User: A phenylalanine set between a glycine and a proline marks a loop of Wag31, a cell wall synthesis protein from Mycobacteriaceae. I have a 90-residue minibinder that faces this loop and the nearby helices.

Target: MSAMSRVLTAEDVRNAEFSKPPIGKRGYDKKSVDDFLQLVARRLDGLGHLSADDVRNIGFPKPPMFQRGYDEDEVDALLDAVVATLEL

Starting binder: MSRSERLFERIFEVIERFWERYPDDPDFNGLLVIAYMRLKRVEAEEGRLPDREDVSRAIERLREIVDDFPEPLEEFERELKRVVEEERRR

Structure prediction before any mutation:
């Protein structure tokens, strides 16, 4: 059993927290990430038809000027786990 | 600022207006993010700016994702089509 096989629940996604990006990086826009993860949580609860390909191909805009978003690597890691969960 | 950057800035402004209009509907607001990124991928994968047909296809994907298609997405689709056509004429 590997750590990459962990199955995520909707509650895992709703409770996810992300750091600010490293100095010199702006990260992903927070509202864009938050709103997309609500769709992911619904799908993990069995609602709607969001697919692993939708999640795999998602990207997020940069936050507004003078704002720092979410760390890209941390968001990407969560989305990779979502894809793995949806493909089980 | 490139044509692509200007176009996607205008598209995001449309999205922000709809987020402001429907602040308590996160499912709806998340669909707008999907549409944005599907249009972004047209440029990345096909090397061209999205057009009206690309908007139609993005919205059709949203219809496939949801059980009940939200009525405001029809207005959103019309606004996106207007924006892509305006940028093509510049």

How do the two meet?

Expert: Binder helix 2 lies across the site, touching target Phe60 and Pro61 in that loop and target Asp35, Phe36 and Leu39 on a helix. Binder helices 1 and 3 add flanking contacts. All these structures are models, and every binding outcome is predicted from them, not measured. Each variant changes the binder and is compared with the baseline, the best design so far.

User: Give me a call on Asn29Ala: keep, cut, or indifferent?

Expert: Cut; predicted binding worsens sharply. Binder Asn29, in helix 2, rests against target Asp35, and with alanine the model finds no reliable placement for the binder. The polar amide may help seat this helix.

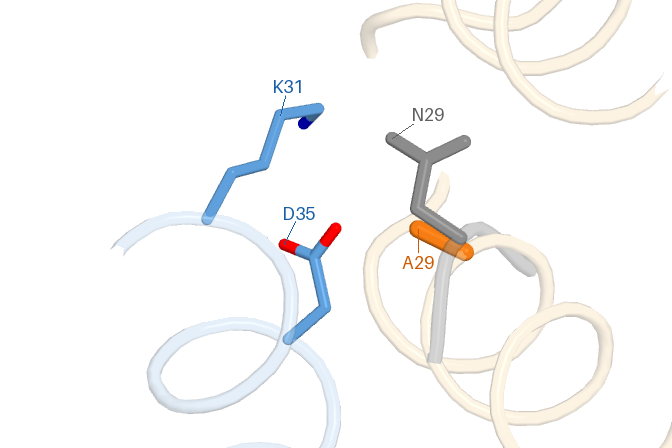
Asn29Ala is shown with the old side chain in gray, the new one in orange, and target Lys31 and Asp35 in blue. In every panel, a dashed line is a polar contact in that particular model; the discussion ignores those that don't recur across predictions.

User: Predict the outcome of Trp19Arg on complex formation.

Expert: It is predicted to be favoured, and this variant becomes the baseline. The tryptophan in binder helix 1 lies against target Lys31 and Ser32. Arginine keeps both contacts, hydrogen bonds to that serine and forms salt bridges with target Asp29 and Asp35. A positive charge seems well suited to this acidic pair.

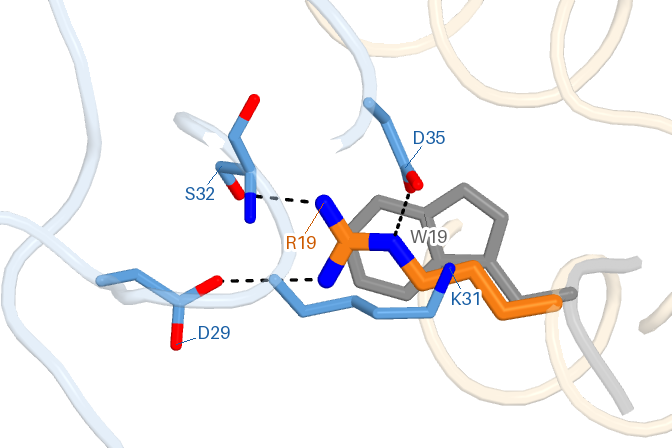
Trp19Arg is shown with target Asp29, Lys31, Ser32 and Asp35.

User: Tell me whether the variant with Pro26Leu and Asp67Val gains or loses affinity.

Expert: Neither; predicted affinity is about the same, so the baseline stays. Leucine in binder helix 2 meets target Gln38 just as proline does. In a binder loop, valine gives up the aspartate's hydrogen bond to target His49 and only grazes target Gly48.

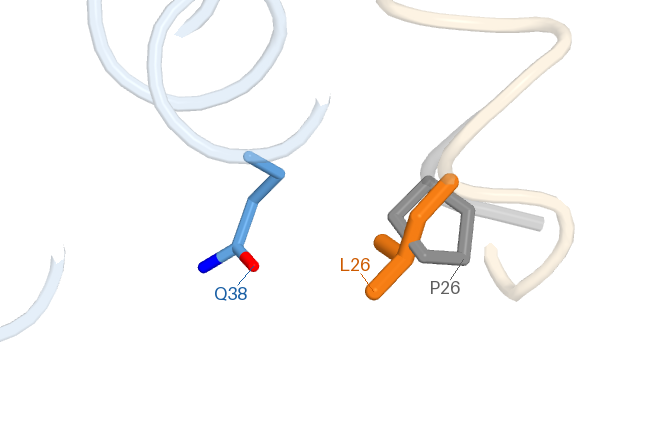
Pro26Leu is shown beside target Gln38.

User: Keep, cut, or indifferent on Arg41Gly?

Expert: Cut; modelled binding worsens. Binder Arg41 reaches from helix 2 to target Asn57, while glycine makes no lasting contact. The lost reach may explain it, and glycine also tends to loosen helices.

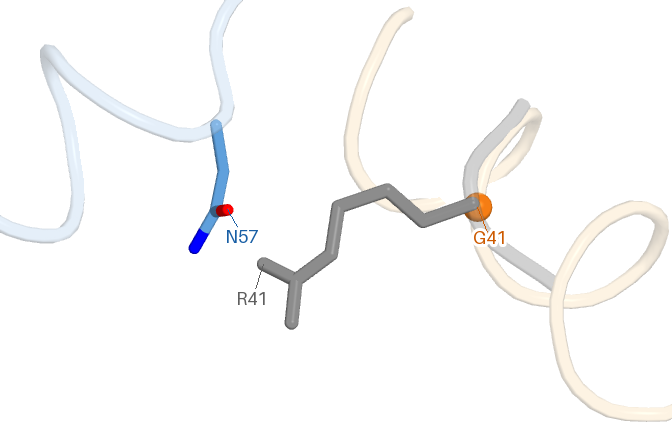
Arg41Gly is shown beside target Asn57.

User: What do Leu31Trp and Glu64Asp together do to complex formation?

Expert: It is predicted to be strongly disfavoured, so both are dropped. Tryptophan in binder helix 2 keeps leucine's contact with target Leu39 and adds target Leu50, while the shorter acid in helix 3 loses a faint touch on target His49. Binder Ile65 now leans on that histidine but loses its backbone hydrogen bond to it, along with its contact with target Leu50. Binder Asp67 loses its bond to the histidine too. The bulky ring may displace helix 3, though the two changes are not separated.

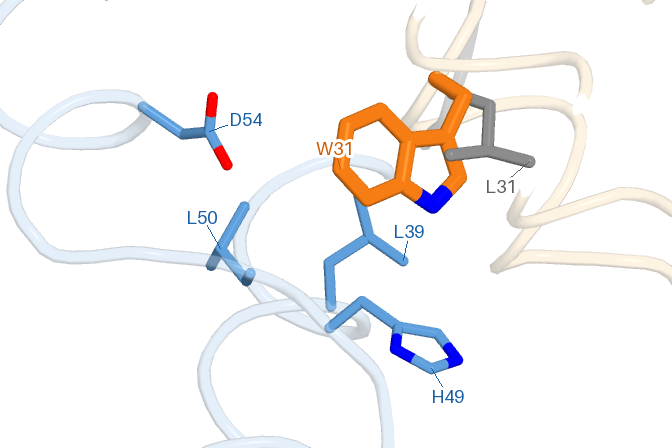
Leu31Trp is shown with target Leu39, His49, Leu50 and Asp54.

User: Does Asp27Ser with Phe28Leu gain or lose affinity?

Expert: It gains a great deal of predicted affinity and becomes the baseline. Binder Asp27, in helix 2, contacts target Leu39 and forms a salt bridge with target Arg42, whereas serine only brushes them. Binder position 28 has no stable target contact with either side chain. Elsewhere, binder Asp68 takes up the pairing with target Arg42, and binder Arg61 hydrogen bonds to the backbone of target His49 as binder Asp67 releases that residue. The gain may come from this rearrangement, but neither change can be credited alone.

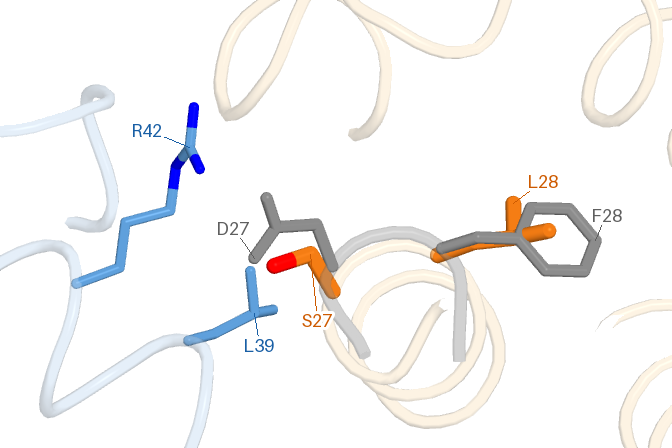
Asp27Ser and Phe28Leu are shown with target Leu39 and Arg42.

User: What is your call on Arg19Gln?

Expert: Cut; predicted binding is far worse. Glutamine still touches target Lys31 and hydrogen bonds to target Asp35, but the salt bridges and the bond to target Ser32 disappear. This suggests that polarity alone cannot replace the charge.

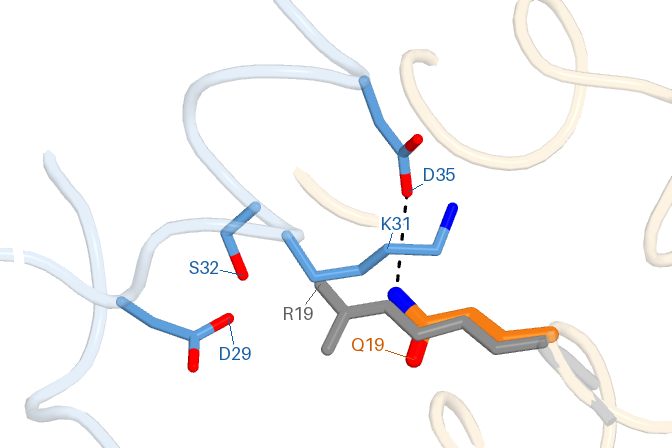
Arg19Gln is shown with target Asp29, Lys31, Ser32 and Asp35.

User: Predict the effect of Leu31Arg on complex formation.

Expert: It is predicted to be heavily disfavoured, so leucine stays. Arginine scarcely meets target Leu39, and the salt bridge from binder Asp68 to target Arg42 is lost. A charged group is probably a poor substitute in a hydrophobic contact between leucines.

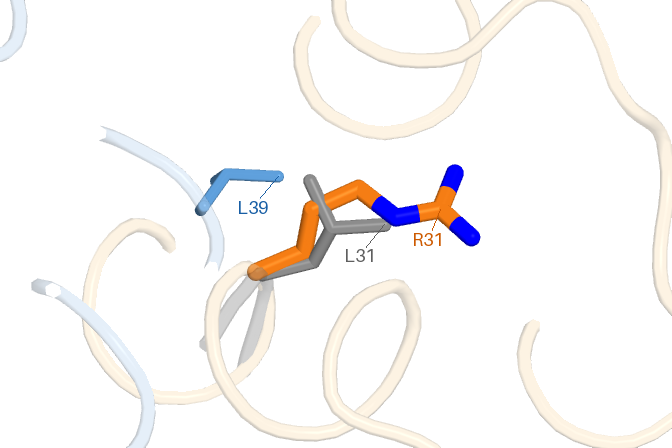
Leu31Arg is shown beside target Leu39.

User: Does affinity rise or fall with Phe12Asp plus Arg41Gln?

Expert: Predicted affinity falls steeply, and neither is kept. Binder Phe12, in helix 1, lies against target Pro61, whereas aspartate holds no contact. Glutamine at binder position 41 only skims target Asn57. Losing nonpolar cover for the proline is a plausible cost, but either change could contribute.

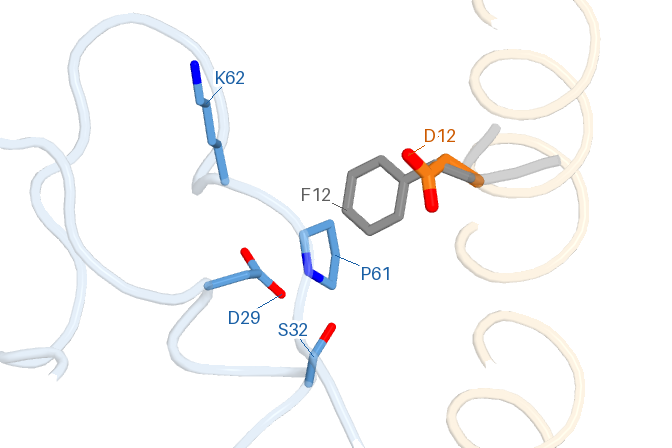
Phe12Asp is shown with target Asp29, Ser32, Pro61 and Lys62.

User: Tyr36Lys: keep, cut, or indifferent?

Expert: Cut; computed binding worsens greatly. Binder Tyr36, in helix 2, also rests on target Pro61, and the lysine variant has no dependable bound arrangement. An aromatic face often fits well against a proline ring, which a flexible, charged chain may be unable to imitate.

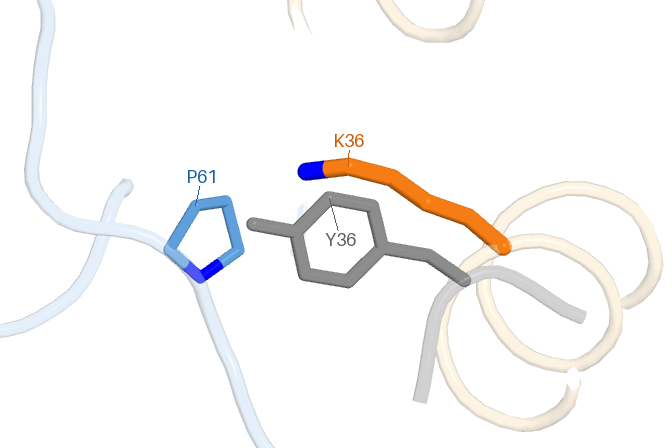
Tyr36Lys is shown beside target Pro61.

User: How does Asp68Ser affect complex formation?

Expert: It is predicted to be disfavoured, so the baseline stands. This binder loop position loses its salt bridge with target Arg42, and serine finds no partner. Binder Arg61 also loses its hydrogen bond to the backbone of target His49. Binder Asp67 regains a bond to that histidine, apparently without making up the difference.

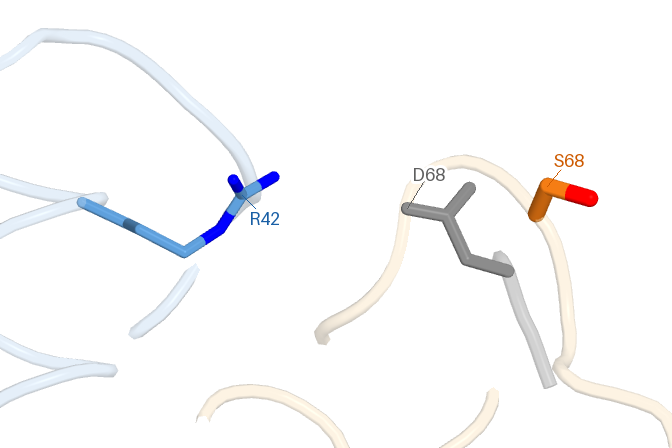
Asp68Ser is shown beside target Arg42.

User: Tell me whether Leu31Gln gains or loses affinity.

Expert: It loses a lot of predicted affinity and is dropped. Leucine sits against target Leu39, but the glutamine complex is too uncertain for its contacts to be read. Since glutamine is close to leucine in size, the likely problem is its polarity.

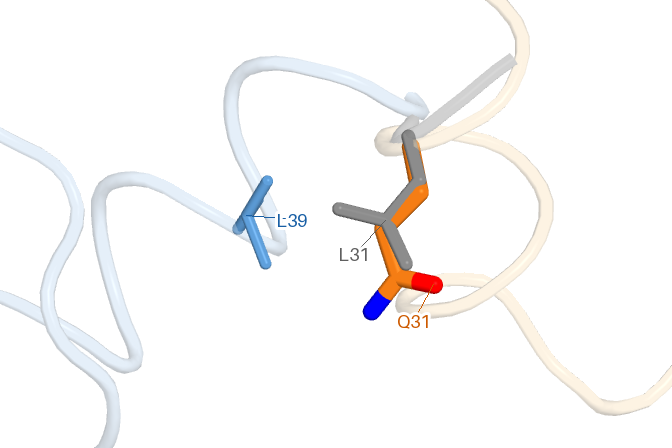
Leu31Gln is shown beside target Leu39.

User: Give me a call on Met37Ala.

Expert: Keep; predicted binding improves, making this the baseline. Alanine in binder helix 2 touches target Ile58 and Gly59 as methionine does, while binder Asp68 loses its salt bridge with target Arg42. Those contacts do not explain the gain. Perhaps a small, helix-favouring residue fits more easily against the target loop.

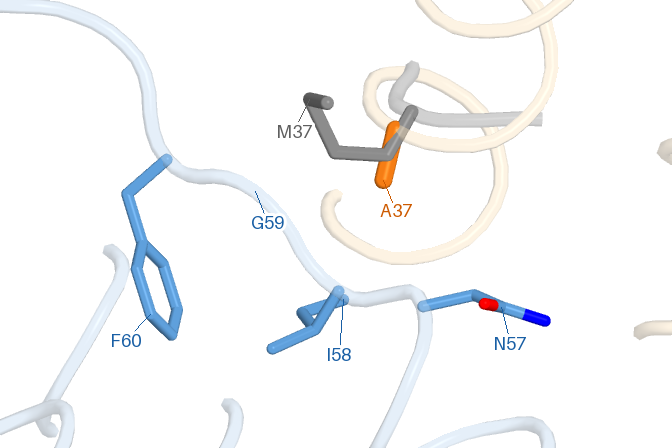
Met37Ala is shown with target Asn57, Ile58, Gly59 and Phe60.

User: Predict the outcome of Gly30Tyr on complex formation.

Expert: It is predicted to be strongly disfavoured, so glycine stays. Binder Gly30, in helix 2, lightly touches target Asp35, Phe36 and Leu39. Tyrosine presses on target Gln38, Leu39 and Arg42, and although some contacts appear elsewhere, its neighbours lose theirs: binder Pro26 with target Gln38, binder Asn29 with target Asp35, and the hydrogen bond that binder Ser27 makes to target Arg42 in this baseline. The ring seems to act as a wedge between the helices.

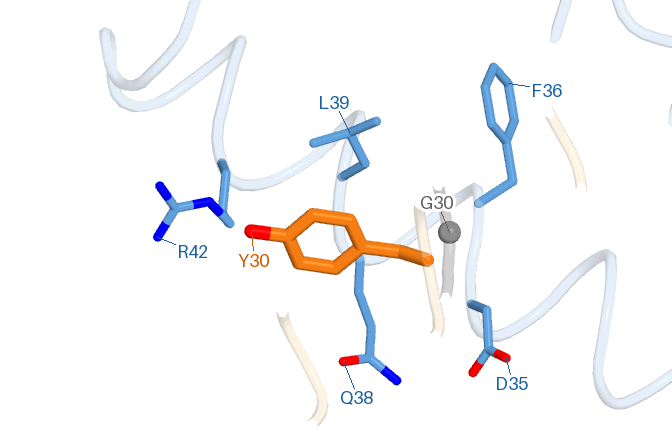
Gly30Tyr is shown with target Asp35, Phe36, Gln38, Leu39 and Arg42.

User: Does Phe12Asp with Val33Leu gain or lose affinity?

Expert: It loses predicted affinity, and neither change carries forward. Aspartate gives up the phenylalanine's contacts, now with target Asp29, Pro61 and Pro64. Leucine in binder helix 2 keeps valine's contacts with target Ser32 and Phe60. Binder Pro23 and Asn29 gain hydrogen bonds, but binder Arg19 loses its salt bridge to target Asp35, and binder Ser27 its bond to target Arg42. The aspartate is the likelier cause, though it is not tested alone.

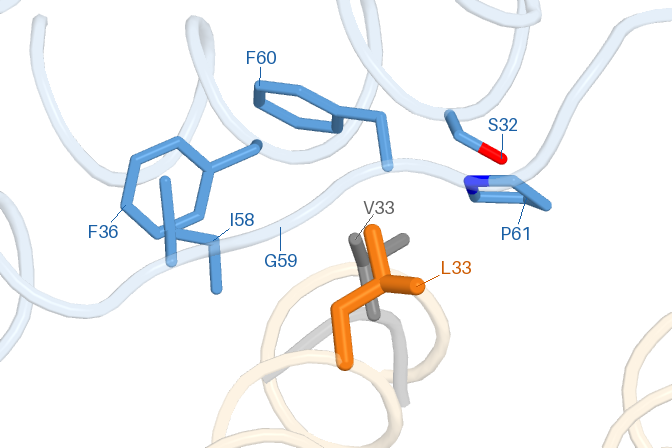
Val33Leu is shown with target Ser32, Phe36, Phe60 and nearby loop residues.

User: Keep, cut, or indifferent on Arg41Lys?

Expert: Indifferent; predicted binding is essentially flat, so arginine remains. Lysine preserves the contact with target Asn57 that glycine loses, suggesting that either long, basic side chain serves.

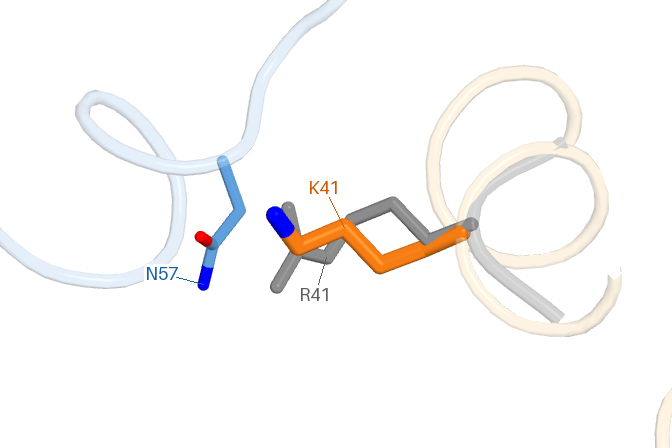
Arg41Lys is shown beside target Asn57.

User: What does Tyr36Val do to complex formation?

Expert: It is predicted to be disfavoured, so tyrosine stays. Valine loses the contact with target Pro61. Binder Phe12 also parts from target Asp29 and Pro64, and binder Ala37 from target Gly59. Being nonpolar seems insufficient here without the ring's breadth and reach.

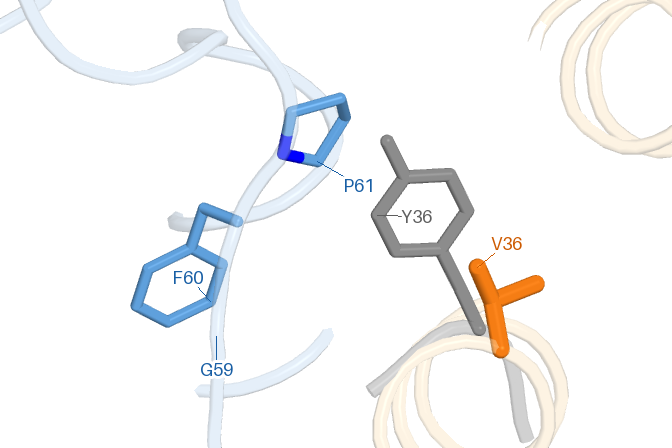
Tyr36Val is shown with target Gly59, Phe60 and Pro61.

User: Does Gly30Phe gain or lose affinity?

Expert: It suffers a large predicted loss and is dropped. Glycine fits close to target Asp35, Phe36 and Leu39, while phenylalanine yields no trustworthy complex. Together with the tyrosine result, this points to bulk as the trouble, with or without a hydroxyl.

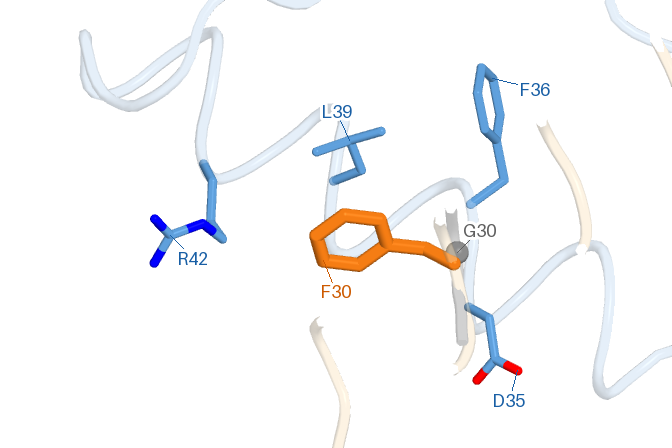
Gly30Phe is shown with target Asp35, Phe36, Leu39 and Arg42.

User: What is your call on Phe12Leu with Pro26Glu?

Expert: Indifferent; modelled binding is about level, and the baseline holds. Leucine keeps the contact with target Pro61 but not those with target Asp29 and Pro64, while glutamate still meets target Gln38. Nonpolar contact with that first proline may be what matters most at binder position 12, although the paired changes could offset each other.

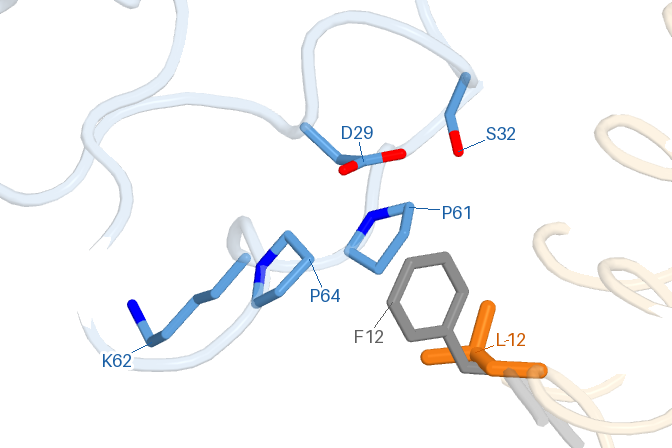
Phe12Leu is shown with target Asp29, Ser32, Pro61, Lys62 and Pro64.

User: Which design comes out best overall?

Expert: The one carrying Trp19Arg, Asp27Ser, Phe28Leu and Met37Ala. Its predicted binding is far better than the starting binder's, and its interface is modelled with confidence.

Final binder: MSRSERLFERIFEVIERFRERYPDDPSLNGLLVIAYARLKRVEAEEGRLPDREDVSRAIERLREIVDDFPEPLEEFERELKRVVEEERRR

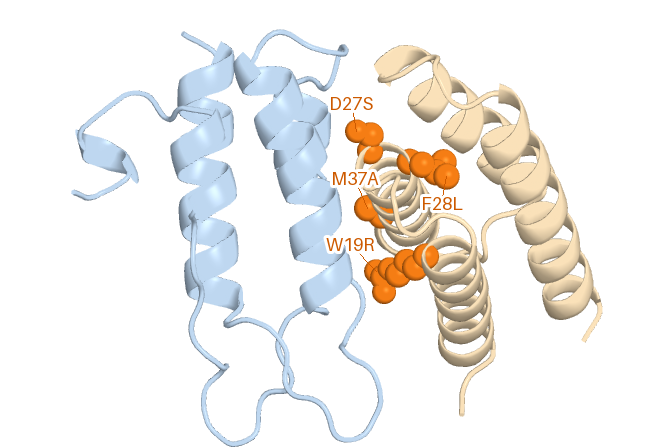
The whole final complex is shown with the target in pale blue, the binder in pale orange, and side chains that differ from the start as orange spheres.

User: What does this target want from a binder?

Expert: Along the target helix, the predictions favour arginine at binder position 19, pairing with target Asp29 and Asp35. They also favour a closely fitting run of binder Asn29, Gly30 and Leu31: an amide against target Asp35, no side chain where space looks tight, and a medium-sized hydrophobic group against target Leu39. Binder Ser27 and Leu28 are favoured as a pair.

At the target loop, they favour an aromatic residue at binder position 36 and probably a nonpolar one at 12, both against target Pro61. Alanine is preferred to methionine at binder position 37, and arginine or lysine suits 41. Binder position 26 appears tolerant. Binder Val33, Ile34, Arg61 and Ile65 also contact the target, but no variant isolates their contributions.

The predictions argue against rings at binder position 30, polar or probably oversized residues at 31, alanine at 29, and removing the charge at 19 or the ring at 36. Binder Asp68 is also worth retaining, though its salt bridge is absent from the final model.